An aspartate on one of the target's helices offers its carboxylate to a cluster of small hydroxyl-bearing residues in an antibody loop. The target is a Dabb family protein from Oceanispirochaeta, possibly just one domain of it, and the binder is an antibody Fv. Every structure here, and every gain, loss or tie, is a computational estimate rather than a measurement.

Target: MIKHVVMWTLKDKTKAEELKKAIDSMKGKISSLTDIECGINYNENADCDLVLISMHKTRQDLDAYQVDPIHKEVGVLIGGSVSSRHAVDFEY

Starting Fv: VH: QVHLEESGGGLVKPGGSLRLSCVASGFTFSSYWMSWIRQAPGKGLEWLSYISSTGSVTSNADSMKGRFTISRDNARSSLYLQVHSLRVEDTAVYYCARNSPDFDYVHDVFAHWGQGTLVTVSS VL: QSALTQPPSASGTPGQRVTISCSGSSSDSGRYLVHWYQQLPGTAPKLLIYSDDQRHSGVPDRFSGSRSGTSASLAISGLRSEDEADYYCAALDISKDETVFGTGTKVTVL

Modelled complex:
């Protein structure tokens, strides 16, 4: 099992709910995506504004998720909205 | 320091085949998606293909499907492009490029490029 | 997506501001993120700007990017002789899963 964790800072923090809605909308729609969760930071002292946590059965499923048409549409929205990205991928 | 070095170019007749190679160093090759991009003399850039970090996902430009096959050997930190049925219009410098992990779309931004290998298709 | 259209050339004198446009066909398939590359003569392309307006590490702040609708722009302020190069925009065609490069712009410093 793989967890893919991505944290972003947003260009416009007021967009966080819109981005969370878009990310959450992928749940159950991508066969290579076992589960997904999106959180909005509540701590004004934290480094990042938004987190995505996705789960995949294999590293190959993570690759397939990243090229899924549904993911690409959400990824374009995210890419236009963020000013930094940090990621960790790990087996559990 | 990221380094990408292409090889395997040269002169080939129309209808011929070549295998292009790209050896990577200065980073964990198996963690990065890779692409091939070409440029005909005096012309613009043309994306050809990408391969995922595991090698399980590949994609080719529609115009190249059936003639070009991307592959990788993570144990050797090497990327390959097998080119078949070469035509005069395939004459170009072929670049390997590392897709950038700084974005959610790791396959459409290229921050690191090799210096290219020239393929000349001529009778 | 067929092509991203750029002017074939642009020019300026040292210290001037030069802008390069990048436009695609109507976006019936969604939003584009536009990236910009510099290619000095005889060298591989170098990433300048990604995701419309994000400057890549080490790129001078006199290079800036912006996008309005289906049109993107690269601006070079304080033009210098070393900026003489070819410039390419690029974007993902989501429906084909292909990166599309623009037609290219040769910038000449007079």

Numbering is sequential along each chain. Binder residues are marked HC (heavy chain) or LC (light chain), and unmarked residues belong to the target. That aspartate is Asp63, and the starting Fv is the initial lead.

The first candidate is HC Ser53Asn, in CDR-H2, where the serine only grazes Asp63. Predicted affinity turns out lower. Asparagine is no more engaged, and neighbouring HC Thr54 loses its backbone hydrogen bond to Asp63, hinting at a disturbed loop.

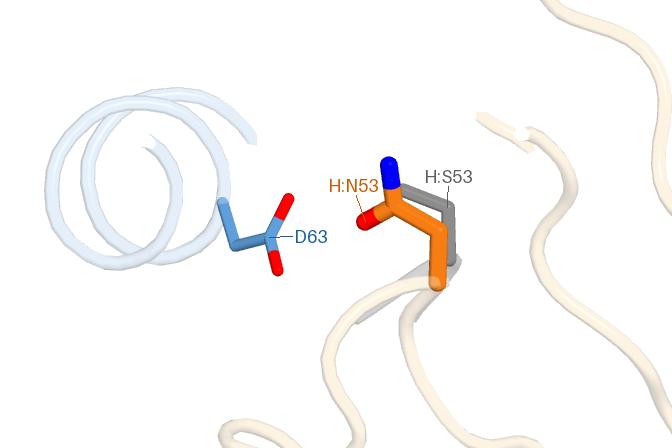
HC Ser53Asn beside Asp63, with the old side chain gray, the new one orange and target residues blue. The close-ups each come from a single predicted structure, whose polar contacts are dashed; a bond that most other predictions lack is treated as absent in the text.

HC Thr54Arg replaces a threonine that rests against Arg59 and Asp63, hydrogen-bonding to the latter through backbone and side chain. The modelled variant is seemingly a weaker binder. Arginine makes a salt bridge with Asp63 and bonds to the Arg59 backbone, but sacrificing threonine's bonds and placing positive charge beside Arg59 probably costs more.

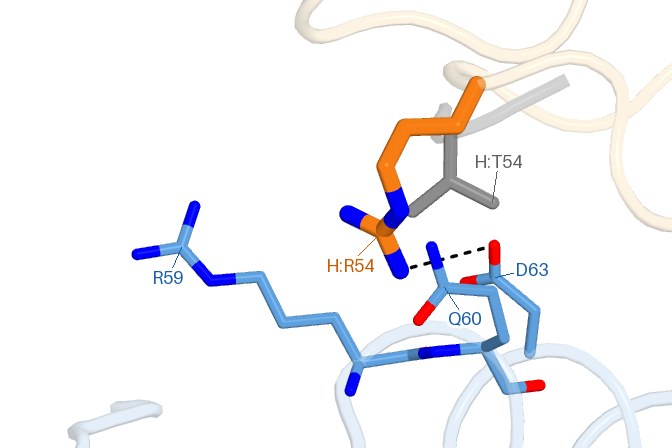
HC Thr54Arg with Arg59, Gln60 and Asp63.

HC Pro101Leu alters a CDR-H3 residue whose backbone hydrogen-bonds to Arg85. It is predicted to bind about as tightly as the current lead. The bond survives, as a main-chain interaction can, although LC Ile94 slips off Val76.

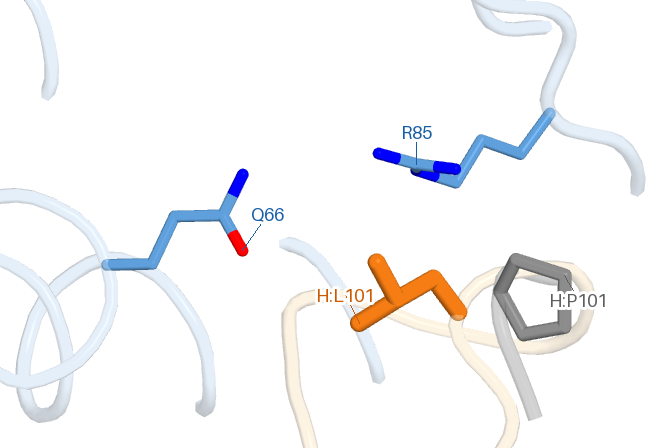
HC Pro101Leu with Gln66 and Arg85.

Next comes HC Ser56Leu + HC Asp102Glu + LC Arg31Tyr. The serine touches Gln60 and hydrogen-bonds to Asp63, while the aspartate skims Arg85 and the arginine skims Val76 and Gly80. Computed affinity turns out far lower. Leucine keeps Gln60 but cannot bond to Asp63, and the other newcomers remain peripheral. HC Thr54 also loses its backbone bond, and HC Trp33 leaves Gln66. No single replacement can be blamed.

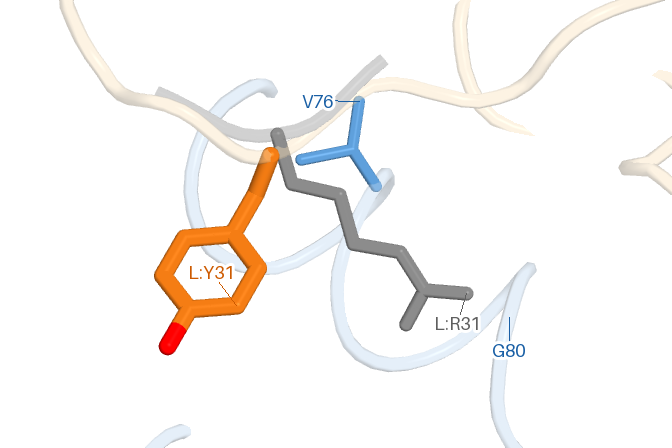
LC Arg31Tyr with Val76 and Gly80.

HC Tyr105Phe removes the hydroxyl from a CDR-H3 ring lying against Gly75. The modelled variant appears to bind more strongly and becomes the current lead. Phenylalanine adds Gly79, Val82 and Arg85, plausibly because a plain ring settles better on this largely nonpolar patch. The gain comes even though HC Ser56 loses its bond to Asp63.

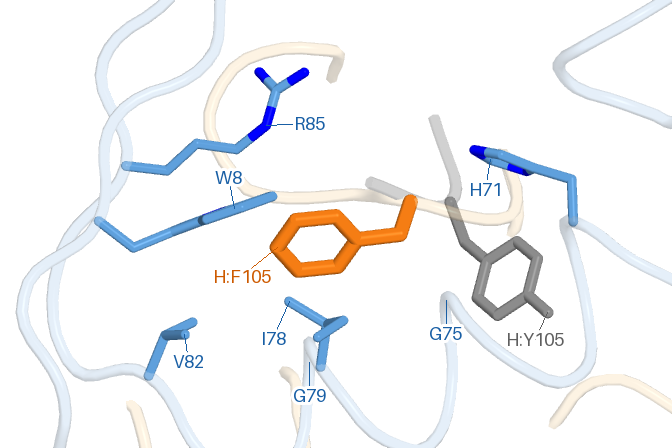
HC Tyr105Phe among Trp8, His71, Gly75, Ile78, Gly79, Val82 and Arg85.

HC His107Phe changes a CDR-H3 residue that leans on Gln66. Binding is expected to stay about level, so the lead stands. The ring moves to Lys72, HC Phe103 picks up Gln66, and HC Asp102 pairs with Arg85, all without evident net benefit.

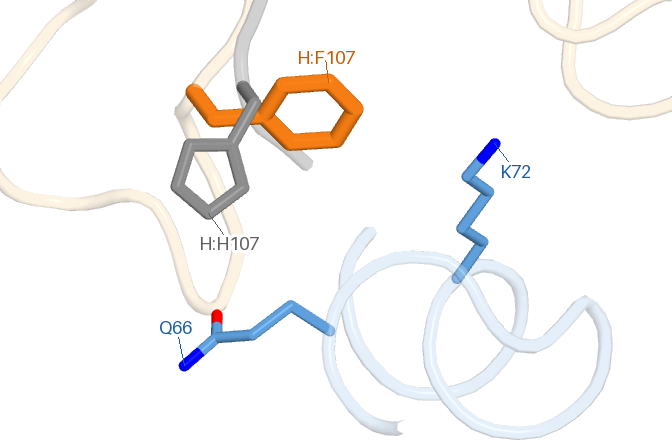
HC His107Phe with Gln66 and Lys72.

In HC Ser52Glu + HC Ser53Gly + LC Asp53Ile, the first serine hydrogen-bonds to Asp63, the second lies at its fringe, and the aspartate forms a salt bridge with Lys11. Predicted affinity is far lower, and the complex cannot be placed reliably. A carboxylate facing Asp63 is a plausible culprit, but a looser loop or the lost salt bridge could contribute.

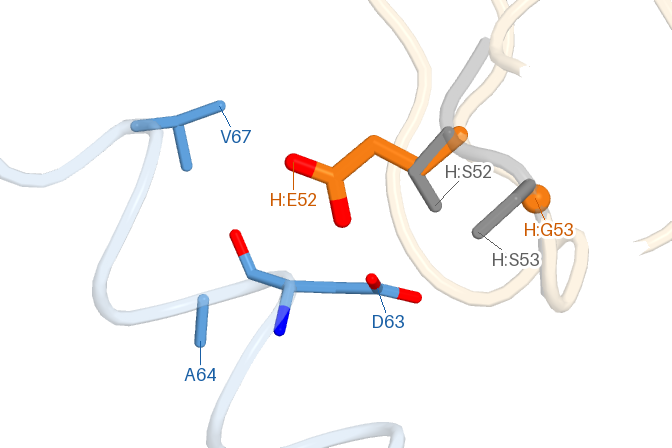
HC Ser52Glu + HC Ser53Gly near Asp63, Ala64 and Val67.

HC Ser52Phe replaces that same Asp63-bonded serine on its own. The modelled variant seems a far weaker binder, again with no trustworthy arrangement to inspect. Both replacements here are larger than serine and lack its hydroxyl, suggesting a tight space that needs a small donor.

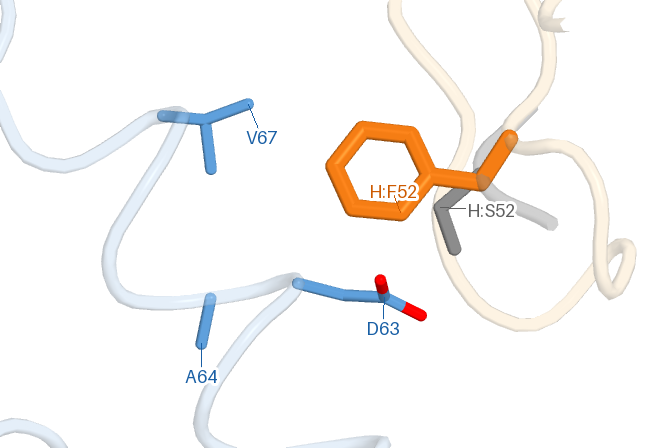
HC Ser52Phe near Asp63, Ala64 and Val67.

HC Ser53Asn returns, now on the lead carrying HC Phe105, where the serine still just brushes Asp63. It is predicted to bind less tightly. Asparagine remains marginal and HC Ser56 actually regains its bond to Asp63, so the contacts do not explain this loss.

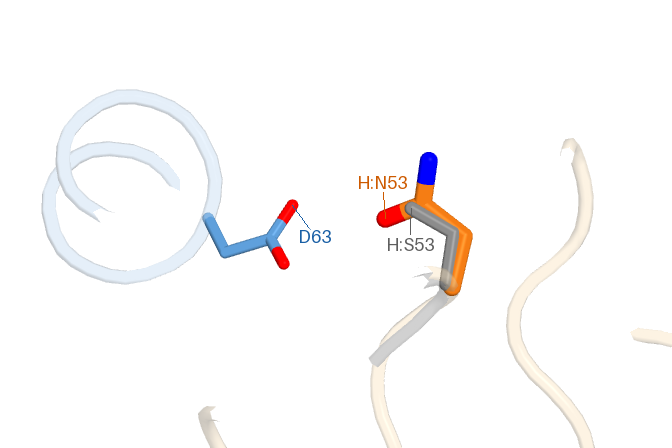
HC Ser53Asn beside Asp63.

HC Thr54Asn revisits the threonine that touches Arg59 and bonds to Asp63. Computed affinity turns out lower. Asparagine hardly reaches Arg59, Gln60 or Asp63. Taken with the arginine result, this suggests that threonine's exact hydrogen-bond geometry matters more than polarity alone.

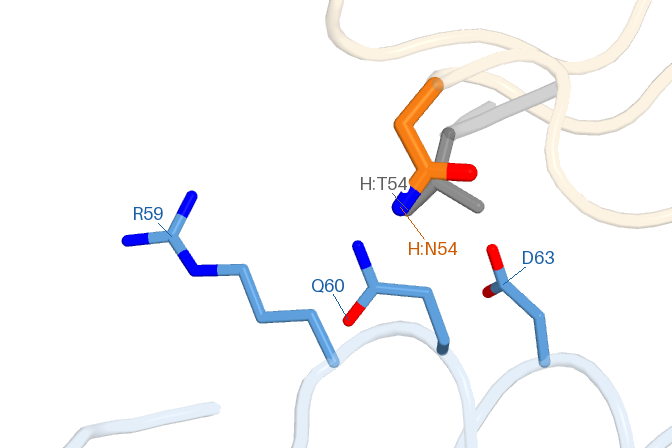
HC Thr54Asn with Arg59, Gln60 and Asp63.

HC Pro101Ile + HC His107Tyr + LC Gln54Met replaces the proline bonded to Arg85, the histidine on Gln66, and a CDR-L2 glutamine loosely near Lys11, Val82 and Ser83. The modelled variant is seemingly stronger, and all three are carried forward. Tyrosine packs on His71 and Lys72, hydrogen-bonding to their backbones and the His71 side chain. Methionine meets Ser83, isoleucine has no lasting contact, and HC Asp104 gains His4 and Val6. Tyrosine's bonds are an appealing explanation, but the credit cannot be divided.

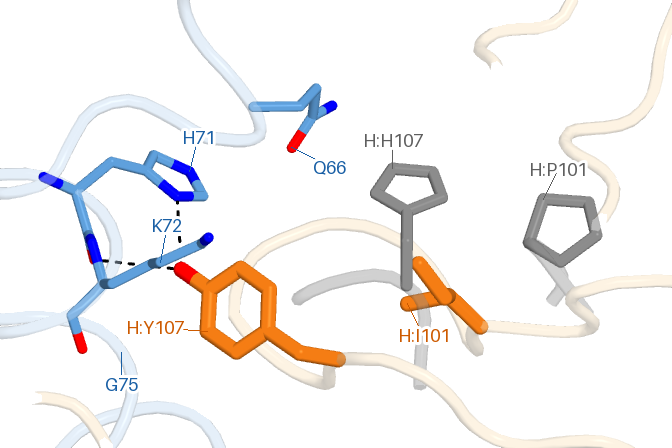
HC His107Tyr + HC Pro101Ile with Gln66, His71, Lys72 and Gly75.

LC Ser51Tyr enlarges a CDR-L2 residue just within reach of Lys11 and Gly79. It is predicted to bind less tightly than the current lead. The ring lands on Gly79, but HC Phe103 loses a backbone bond to Arg85 and HC Tyr107 stops packing on His71. The extra bulk may displace CDR-H3.

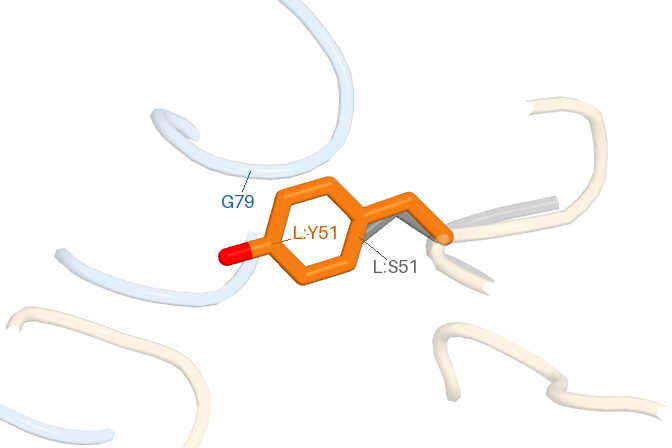
LC Ser51Tyr beside Gly79.

HC Tyr107Phe + LC Arg31Lys + LC His56Ala changes the tyrosine bonded to His71 and Lys72, an arginine now resting on Val76, and a histidine with no stable contact. Expected affinity is lower. Phenylalanine keeps only its packing on Lys72, lysine pairs with Glu73, and alanine stays uninvolved. The missing hydroxyl may be responsible, though it is not tested alone.

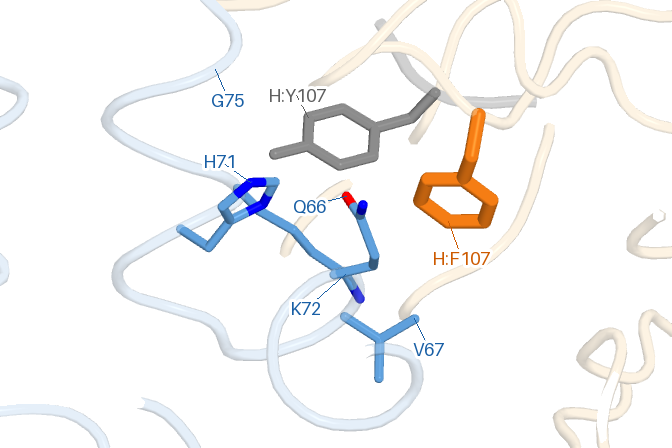
HC Tyr107Phe with Gln66, Val67, His71, Lys72 and Gly75.

HC Asp104Trp replaces a CDR-H3 aspartate that hydrogen-bonds to His4 and Gln66, touches Val6 and forms a salt bridge with Arg85. The modelled variant appears to be a stronger binder and becomes the current lead. The pose shifts, and tryptophan nestles among Trp8, Met26, Leu52, His71, Val74, Gly75 and Ile78, hydrogen-bonding to His71. Filling this greasy pocket between helices and sheet probably outweighs the polar contacts surrendered. HC Ser53 also gains a bond to Asp63.

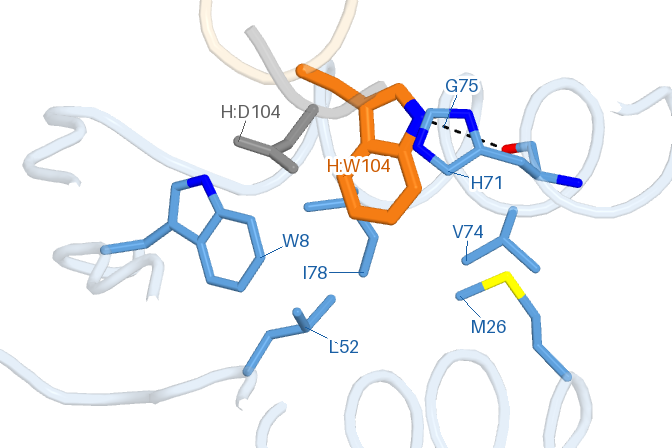
HC Asp104Trp among Trp8, Met26, Leu52, His71, Val74, Gly75 and Ile78.

HC Asp102Gly removes a side chain in only glancing contact with Arg85. Predicted binding roughly matches the lead, which is retained. Glycine is equally peripheral, suggesting the charge contributes little. HC Ser53 loses its Asp63 bond without apparent cost.

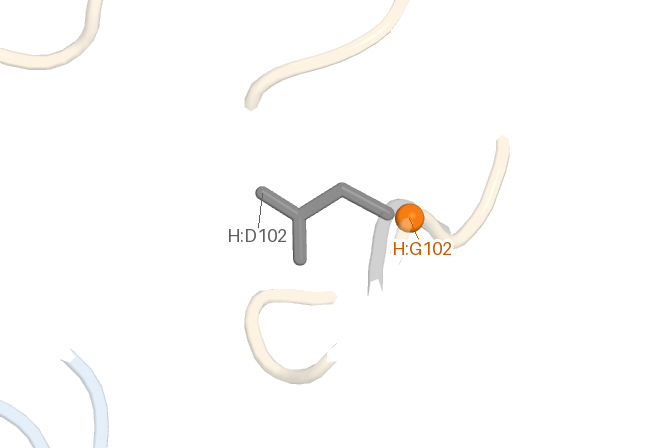
HC Asp102Gly, with no target residue close enough to be drawn.

HC Ile101Asn changes a residue that now lies against Arg85. Computed affinity is essentially unchanged, and isoleucine stays. Asparagine makes the same contact, so the position seems tolerant of polarity. The HC Ser53 bond again disappears.

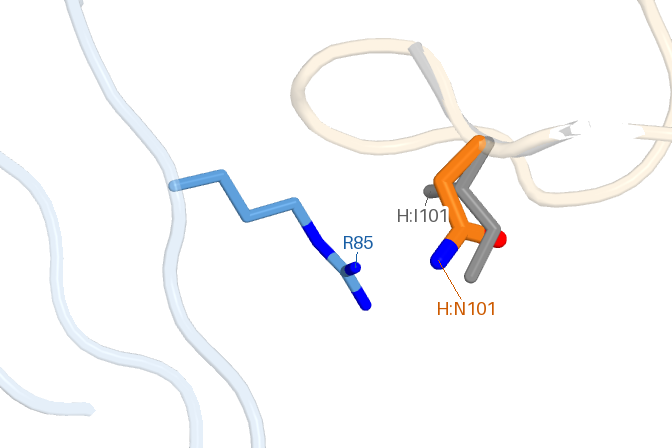
HC Ile101Asn beside Arg85.

LC Ile94Val shortens a CDR-L3 side chain touching Lys72 and Val76. The modelled variant seems no different as a binder and is not adopted. Valine reaches the same partners, so the extra carbon looks dispensable, as does the HC Ser53 bond, lost once more.

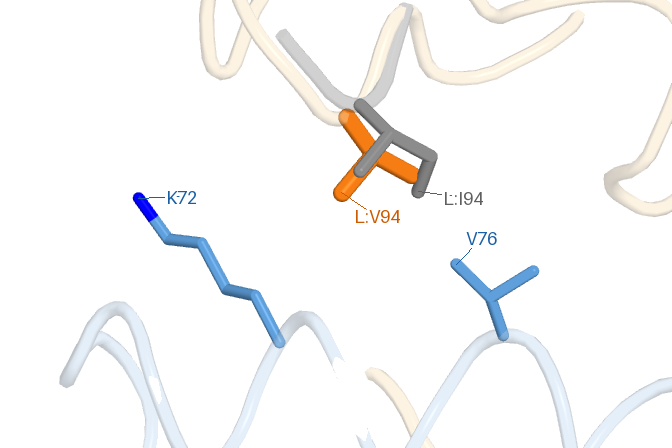
LC Ile94Val with Lys72 and Val76.

The best design overall carries HC Pro101Ile + HC Asp104Trp + HC Tyr105Phe + HC His107Tyr + LC Gln54Met. It is predicted to bind far better than the start, with a confidently modelled interface.

Final Fv: VH: QVHLEESGGGLVKPGGSLRLSCVASGFTFSSYWMSWIRQAPGKGLEWLSYISSTGSVTSNADSMKGRFTISRDNARSSLYLQVHSLRVEDTAVYYCARNSIDFWFVYDVFAHWGQGTLVTVSS VL: QSALTQPPSASGTPGQRVTISCSGSSSDSGRYLVHWYQQLPGTAPKLLIYSDDMRHSGVPDRFSGSRSGTSASLAISGLRSEDEADYYCAALDISKDETVFGTGTKVTVL

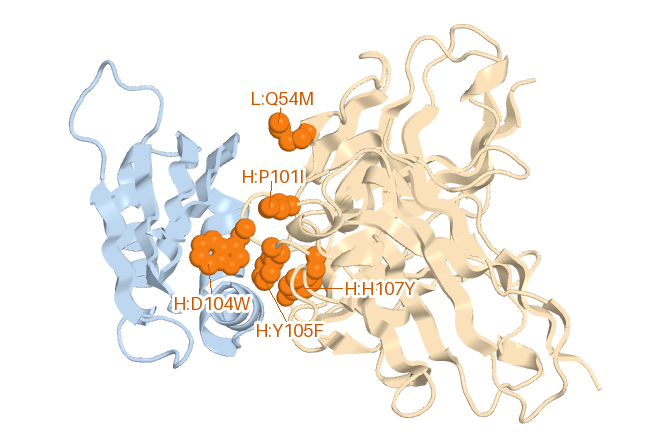
The whole final complex, with the target pale blue, the binder pale orange and side chains that differ from the start as orange spheres.

The predictions favor small hydroxyl-bearing residues around Asp63, especially HC Ser52 and HC Thr54, with HC Ser53 preferred to asparagine and HC Trp33 and HC Tyr50 covering Val67. They also favor an aromatic CDR-H3: tryptophan at HC 104 in the pocket by Trp8, phenylalanine at HC 105 over Gly75, and the existing HC Phe103 along Val82 to Ser84. HC Tyr107 and LC Met54 arrived in a favorable combination, but neither is among the final model's main contacts.

At the rim, a branched nonpolar residue at LC 94 suits Val76, LC Asp97 pairs with Lys72, and HC 101 and HC 102 appear permissive. The predictions argue against bulk or negative charge at HC 52, arginine or asparagine at HC 54, and a large ring at LC 51.